Design review of a nanobody against ribosomal protein L32

An aspartate in a loop, just ahead of a helix, stood out in an otherwise mostly helical site on the target, the 50S ribosomal protein L32 from Verrucomicrobiae. All structures and binding outcomes described here were computed, not measured.

Target sequence: MATTQERNQNRSRPTKSNSERRKRQAVHRKRLVALGMDEAVVALMSSKDVRDKLKRPAKVAKEFADKK

Starting nanobody sequence: QVQLVESGGGSVQAGGSLRLSCAASGNTSILKLMGWFRQGPGKEREGVASIRVRSGRAYYTDSVKGRFTISQDNAKNTIYLQMNSLKPEDTAMYFCAGIKGLDEDSDVLDLLYYWGRGTQVTVSS

Co-folded model of the target and the binder:
């Protein structure tokens, strides 16, 4: 059976920019968790929502400071 | 290594209810989170609900909050999605996901998702 991880690798083959965007998005999810967001919430977010949140990292950190 | 099998999809009238199940098997101890995602016709896959396997704490997107409930039965490695007050816009293929959490030590930069094959939910007006 094909796995999601194998399909993700296949989808990133066509260009380097797609691979770089996926790596940056994963680092961005790590950053949201480091700023205090729950990993379960971050897992549900679209790539666009992750990027939009990271436009205001100080706001994110303030919003989730007490939720750690 | 991890297999996920969804069940419980079908067709219902608007206002109706359905309960989805997702049974996990294989090396399930690696999963930190489980969740439900959906993809409507011509749309991107979107998150619906997630649950922390250890604590049972649940999270919901705004579009389903108050109508859908995610729950778990740890003895069966199974999660559920109770869907009430269904609307035509809830029509989608629903996918179960198992999620290995972020690893502080590793070069892995993404959440690792294991996907089921999906179960269709169709809500007619």
């Amino acid at each position: 059976m094909a796995t999601t991880q194998e399909r993700n690798q296949n989808r990133s083959r066509p260009t380097k920019s797609n691979s770089e965007r996926r790596k940056r998005q994963a680092v961005h999810r790590k950053r949201l968790v480091a700023l205090g967001m729950d990993e379960a919430v971050v897992a549900l977010m679209s790539s666009k929502d992750v990027r939009d949140k990271l436009k205001r990292p100080a706001k994110v950190a303030k919003e989730f400071a007490d939720k750690k | 290594q991890v297999q996920l099998v969804e069940s419980g999809g079908g067709s219902v009238q608007a206002g109706g209810s359905l309960r989805l199940s997702c049974a996990a098997s294989g090396n399930t101890s690696i999963l930190k989170l489980m969740g439900w995602f959906r993809q409507g016709p011509g749309k991107e896959r979107e998150g619906v609900a997630s649950i922390r396997v250890r604590s049972g704490r649940a999270y919901y997107t705004d579009s389903v909050k108050g109508r859908f409930t995610i729950s778990q039965d740890n003895a069966k490695n199974t999660i559920y999605l109770q869907m009430n007050s269904l609307k035509p816009e809830d029509t989608a293929m629903y996918f179960c996901a198992g999620i290995k959490g972020l690893d502080e030590d590793s070069d892995v930069l993404d959440l690792l998702y294991y996907w089921g094959r999906g179960t269709q939910v169709t809500v007619s007006s």

Residues are numbered sequentially along each chain, not by an antibody scheme. In the starting model, that aspartate, Asp38, formed a salt bridge with Arg52 and a hydrogen bond with Tyr59, both in the binder's CDR2. The target helix running through Glu39 to Leu44 met all three CDRs and framework Phe37, while CDR3 also reached the helical stretch from Ala26 to Val33. Each mutant was made from the best design so far, called the template, and compared with it.

1. Y113R, in CDR3, was predicted to impair binding and was dropped. Tyr113 had formed a hydrogen bond to the backbone of target Ala43. The arginine gave up that bond and put a positive charge near target Arg29, so lost bonding and repulsion may both have contributed.

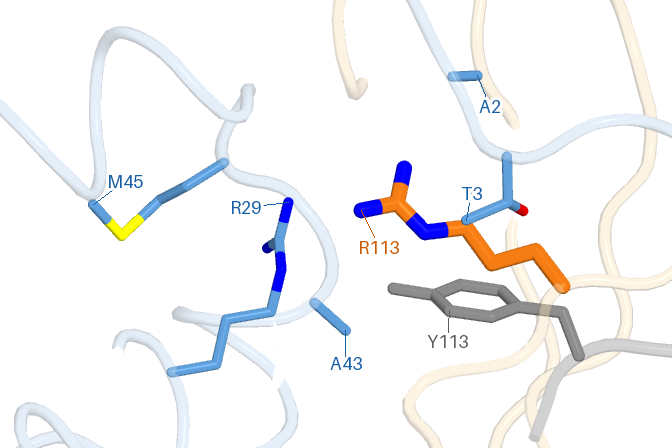
Y113R is shown near target Arg29, Ala43 and Met45, with the old side chain gray, the new one orange and target residues blue. Here and below, any dashes link polar atoms that lie close in one sampled model; the text goes by what most predictions agree on, which may be fewer bonds.

2. With R52A in CDR2, predicted affinity fell, and the template stayed as it was. The salt bridge to target Asp38 disappeared, and alanine found no lasting contact in its place. The binder also shifted, taking its Leu111 off target Ala43, which suggested that the bridge helped hold it in position.

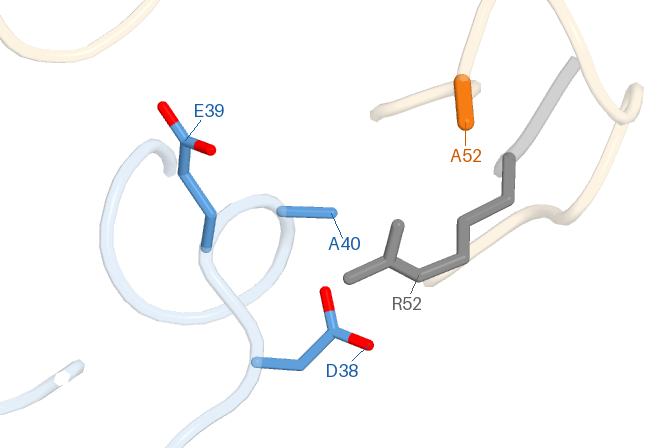
R52A is shown with target Asp38, Glu39 and Ala40.

3. S50W, also in CDR2, made the modelled interaction much weaker and was discarded. Ser50 had donated a hydrogen bond to the backbone of target Ala40 and rested against target Leu44. The mutant could not be placed reliably on the target, probably because an indole ring was too large for so close an approach to the helix.

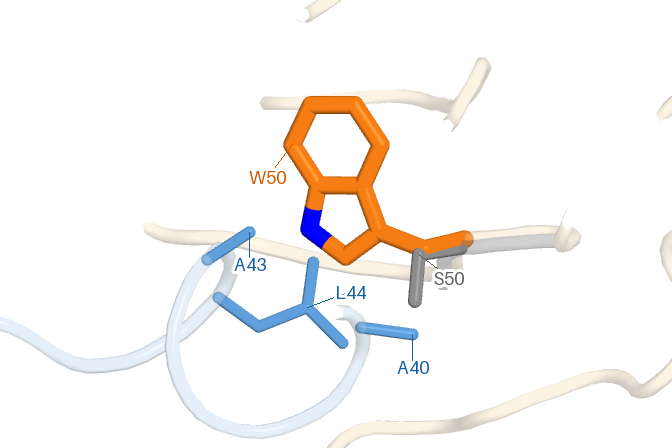
S50W is overlaid on the template's pose, beside target Ala40, Ala43 and Leu44.

4. L33I in CDR1 and D110E in CDR3 together had a positive predicted effect, and this mutant became the template. Ile33 lay against target Glu39 and Ala40, as leucine had. Asp110 had only grazed target Ala26 and Arg29, whereas the longer glutamate formed a salt bridge with target Arg22. Target Glu39 also switched its salt bridge from binder Lys32 to Arg52. Neither change was tested alone, so the gain belonged to the pair.

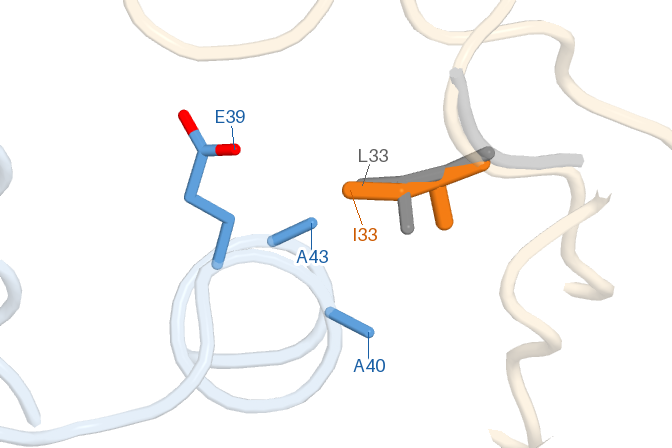
L33I is shown with target Glu39, Ala40 and Ala43.

5. R52S lowered predicted affinity and was not kept. In the new template, Arg52 paired with both Asp38 and Glu39 of the target, but serine merely brushed target Ala40. It was presumably too short, as well as uncharged, to engage the acidic pair.

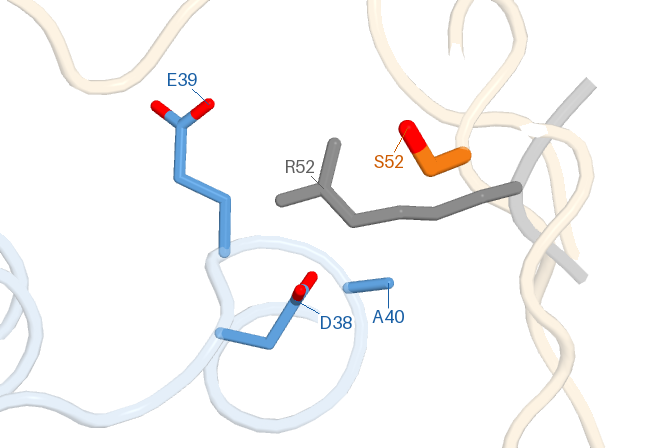
R52S is shown beside target Asp38, Glu39 and Ala40.

6. R52N combined with D105T, in CDR3, was predicted to impair binding, so both changes were dropped. Asparagine replaced the salt bridges with only marginal contact at target Asp38 and Ala40. Position 105 had no stable contact before or after, which made the loss of arginine the likelier cause.

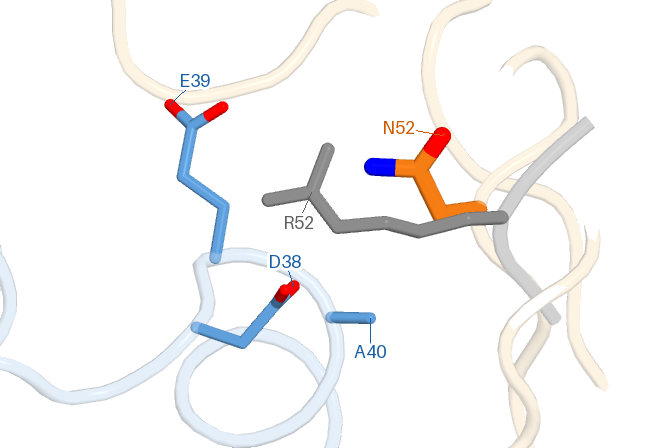
R52N is shown with target Asp38, Glu39 and Ala40.

7. For Y59K in CDR2, the predicted effect was strongly negative, and tyrosine was retained. Tyr59 had hydrogen-bonded to target Asp38 while lying across that residue, Ala40 and Val41. No dependable binding arrangement emerged with lysine. A positive charge might suit a nearby aspartate, but it apparently could not replace the broad ring and its hydroxyl.

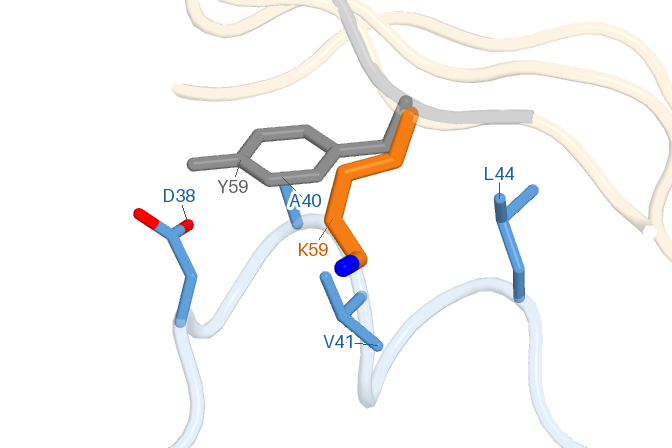
Y59K is overlaid on the template's pose, beside target Asp38, Ala40, Val41 and Leu44.

8. S50G in CDR2 with G101R in CDR3 left predicted affinity about the same, and neither was adopted. Gly50 lost serine's hydrogen bond to target Ala40 and scarcely reached Leu44. Arg101 formed a salt bridge with target Glu39, which glycine had only skimmed, but sat near the like charge of target Lys30. The binder moved, bringing its Val108 and Leu109 into new contacts with target Ala26. Gains and losses may have cancelled.

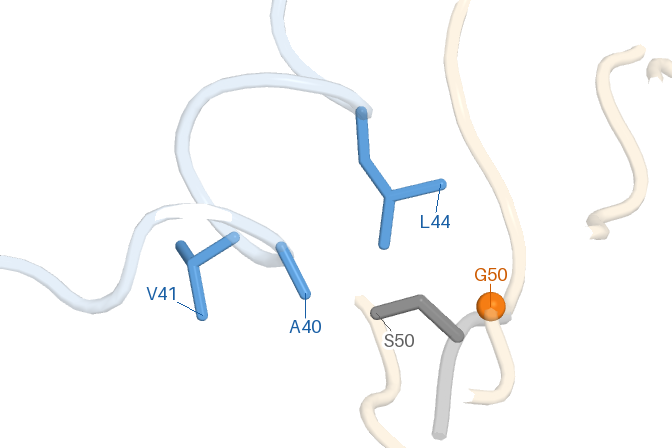
S50G is shown with target Ala40, Val41 and Leu44.

9. With R52I, the modelled interaction got weaker, and the template was unchanged. Isoleucine leaned on target Ala40 but could not pair with the acidic residues. Binder Tyr59 also lost its hold on target Asp38 and Ala40, meeting Leu44 instead. Hydrophobic contact seemed a poor substitute for a polar bond here.

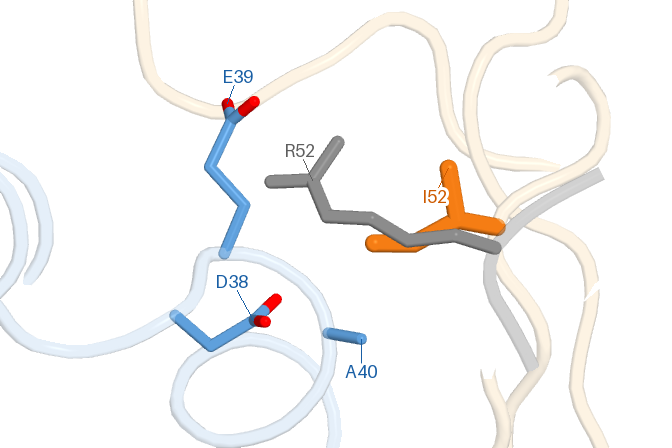
R52I is shown near target Asp38, Glu39 and Ala40.

10. E104Y, in CDR3, had an essentially neutral predicted effect and was not carried forward. Neither glutamate nor tyrosine engaged the target consistently. Binder Glu110 lost its packing against target Arg22, at no evident cost.

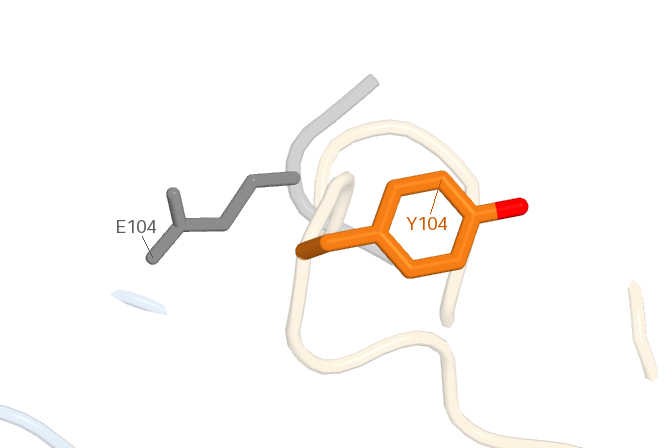
E104Y is shown with the old binder overlaid on the new pose and no target residue close enough to draw.

11. D107Y, in CDR3, was predicted to improve binding and entered the template. Aspartate had made glancing contact with target Lys30, and tyrosine touched target Lys23, Ala26 and Lys30 just as lightly. No firm new interaction appeared, so the contacts did not explain the gain.

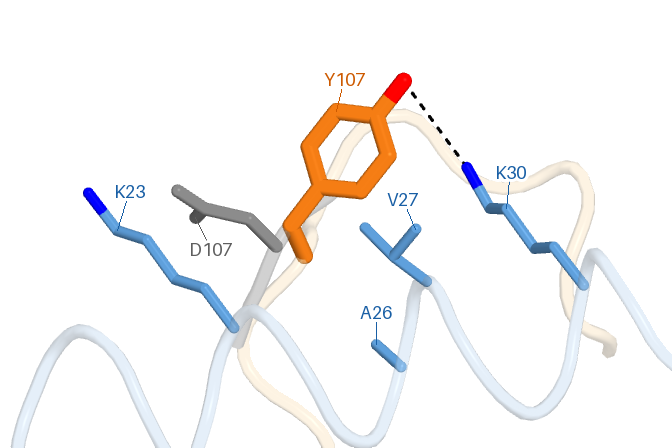
D107Y is shown with target Lys23, Ala26, Val27 and Lys30.

12. With L102N in CDR3, predicted affinity rose, and the mutant became the template. Leu102 had rested on target Arg29, Lys30 and Glu39, with its backbone hydrogen-bonded to Glu39, yet asparagine kept no lasting contact. The binder repositioned so that its Val108 met target Ala26 and Val27, and its Leu109 formed a backbone-to-backbone hydrogen bond with Ala26. Replacing the leucine may have let this later part of CDR3 settle against the helix.

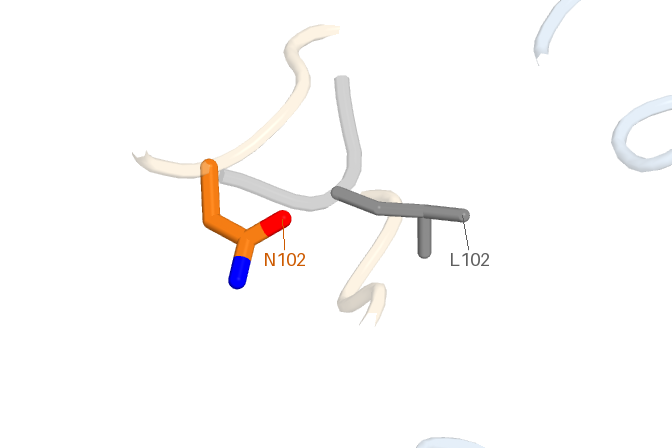
L102N is shown with the old binder overlaid on the new pose and no target residue near enough to draw.

13. D103Y, in CDR3, had a negative predicted effect and was dropped. Aspartate had no steady partner, whereas tyrosine lay against target Arg29, Glu39 and Val42 and formed hydrogen bonds with Glu39 and Ala43. However, the binder shifted: its Glu104 and Ser106 lost their backbone hydrogen bonds to target Lys30, and its Val108 left target Ala26. The new contacts were apparently worth less than those they displaced.

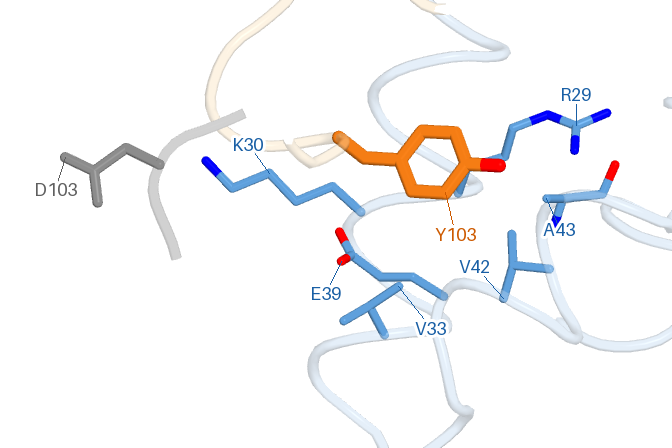
D103Y is shown near target Arg29, Glu39, Val42 and Ala43, with the old binder overlaid on the new pose.

14. R52Y with G101I left the modelled interaction about as strong as before, so the template stood. Tyr52 replaced the salt bridge with hydrogen bonds to target Asp38 and the Ala40 backbone, and packed against both residues. Ile101 reached target Glu39, where glycine had made no stable contact, while binder Glu104 and Ser106 lost their bonds to target Lys30. Tyrosine may have had the length and polarity to stand in for arginine, although compensation by Ile101 could not be excluded.

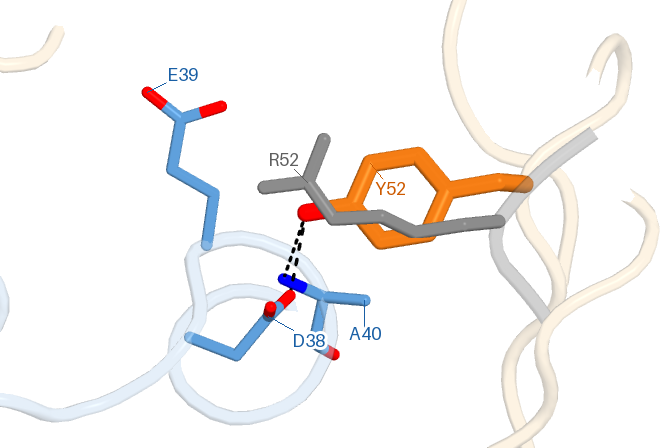
R52Y is shown with target Asp38, Glu39 and Ala40.

15. After V108A in CDR3, predicted affinity held roughly level, and valine was kept. Alanine sat against target Ala26 and Val27 just as valine had, suggesting that a methyl group was enough for this contact.

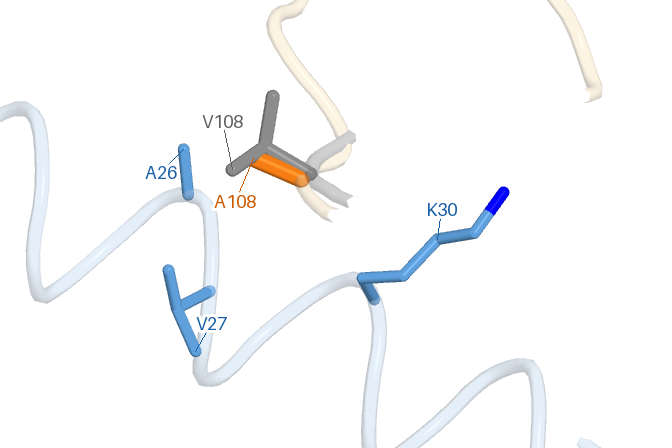
V108A is shown beside target Ala26, Val27 and Lys30.

16. Y107R and L109I, both in CDR3, were together predicted to impair binding severely and were rejected. Position 107 traded packing on target Val27 for a backbone hydrogen bond to target Lys30, while binder Glu104 lost its own bond to that lysine. Ile109 kept leucine's contacts with target Ala26, Arg29 and Lys30 but no longer reached Glu39 or Val42. Added positive charge beside a basic helix, the altered branching at 109, or both could have been responsible.

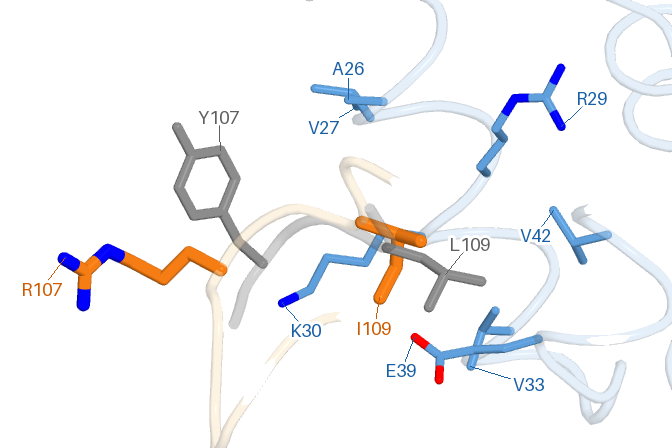
Y107R and L109I are shown with target Ala26, Val27, Arg29, Lys30, Glu39 and Val42.

The best design was mutant 12, which carried L33I, L102N, D107Y and D110E. Its predicted binding was far stronger than that of the starting nanobody, and its interface was modelled with confidence.

Final sequence: QVQLVESGGGSVQAGGSLRLSCAASGNTSILKIMGWFRQGPGKEREGVASIRVRSGRAYYTDSVKGRFTISQDNAKNTIYLQMNSLKPEDTAMYFCAGIKGNDEDSYVLELLYYWGRGTQVTVSS

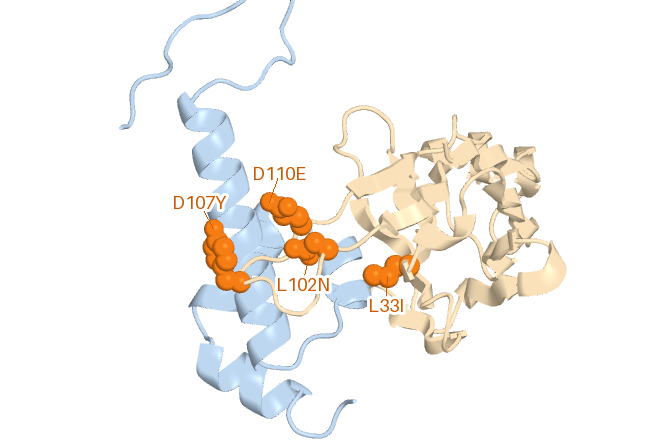
The whole final complex is shown with the target pale blue, the binder pale orange and side chains that differ from the start as orange spheres.

Around target Asp38 and the helix after it, the predictions favored tyrosine at binder position 59 and a long side chain at 52 able to bond with the aspartate. Arginine served at 52, and tyrosine was tolerated alongside G101I. Position 50 appeared to need a small residue. In the final model, binder Lys32 again paired with target Glu39, while binder Ile33, Phe37 and Leu111 covered target Ala40, Leu44 and Ala43, respectively. Binder Tyr113 bonded to the Ala43 backbone.

Along target Ala26 to Lys30, the predictions favored a CDR3 held by backbone hydrogen bonds and nonpolar packing. This meant tyrosine at 107, valine or alanine at 108, leucine at 109 spanning both helices, and asparagine rather than leucine at 102. They argued against bulk at 50, short or purely hydrophobic residues at 52, lysine at 59, tyrosine at 103, arginine at 113, and Y107R combined with L109I.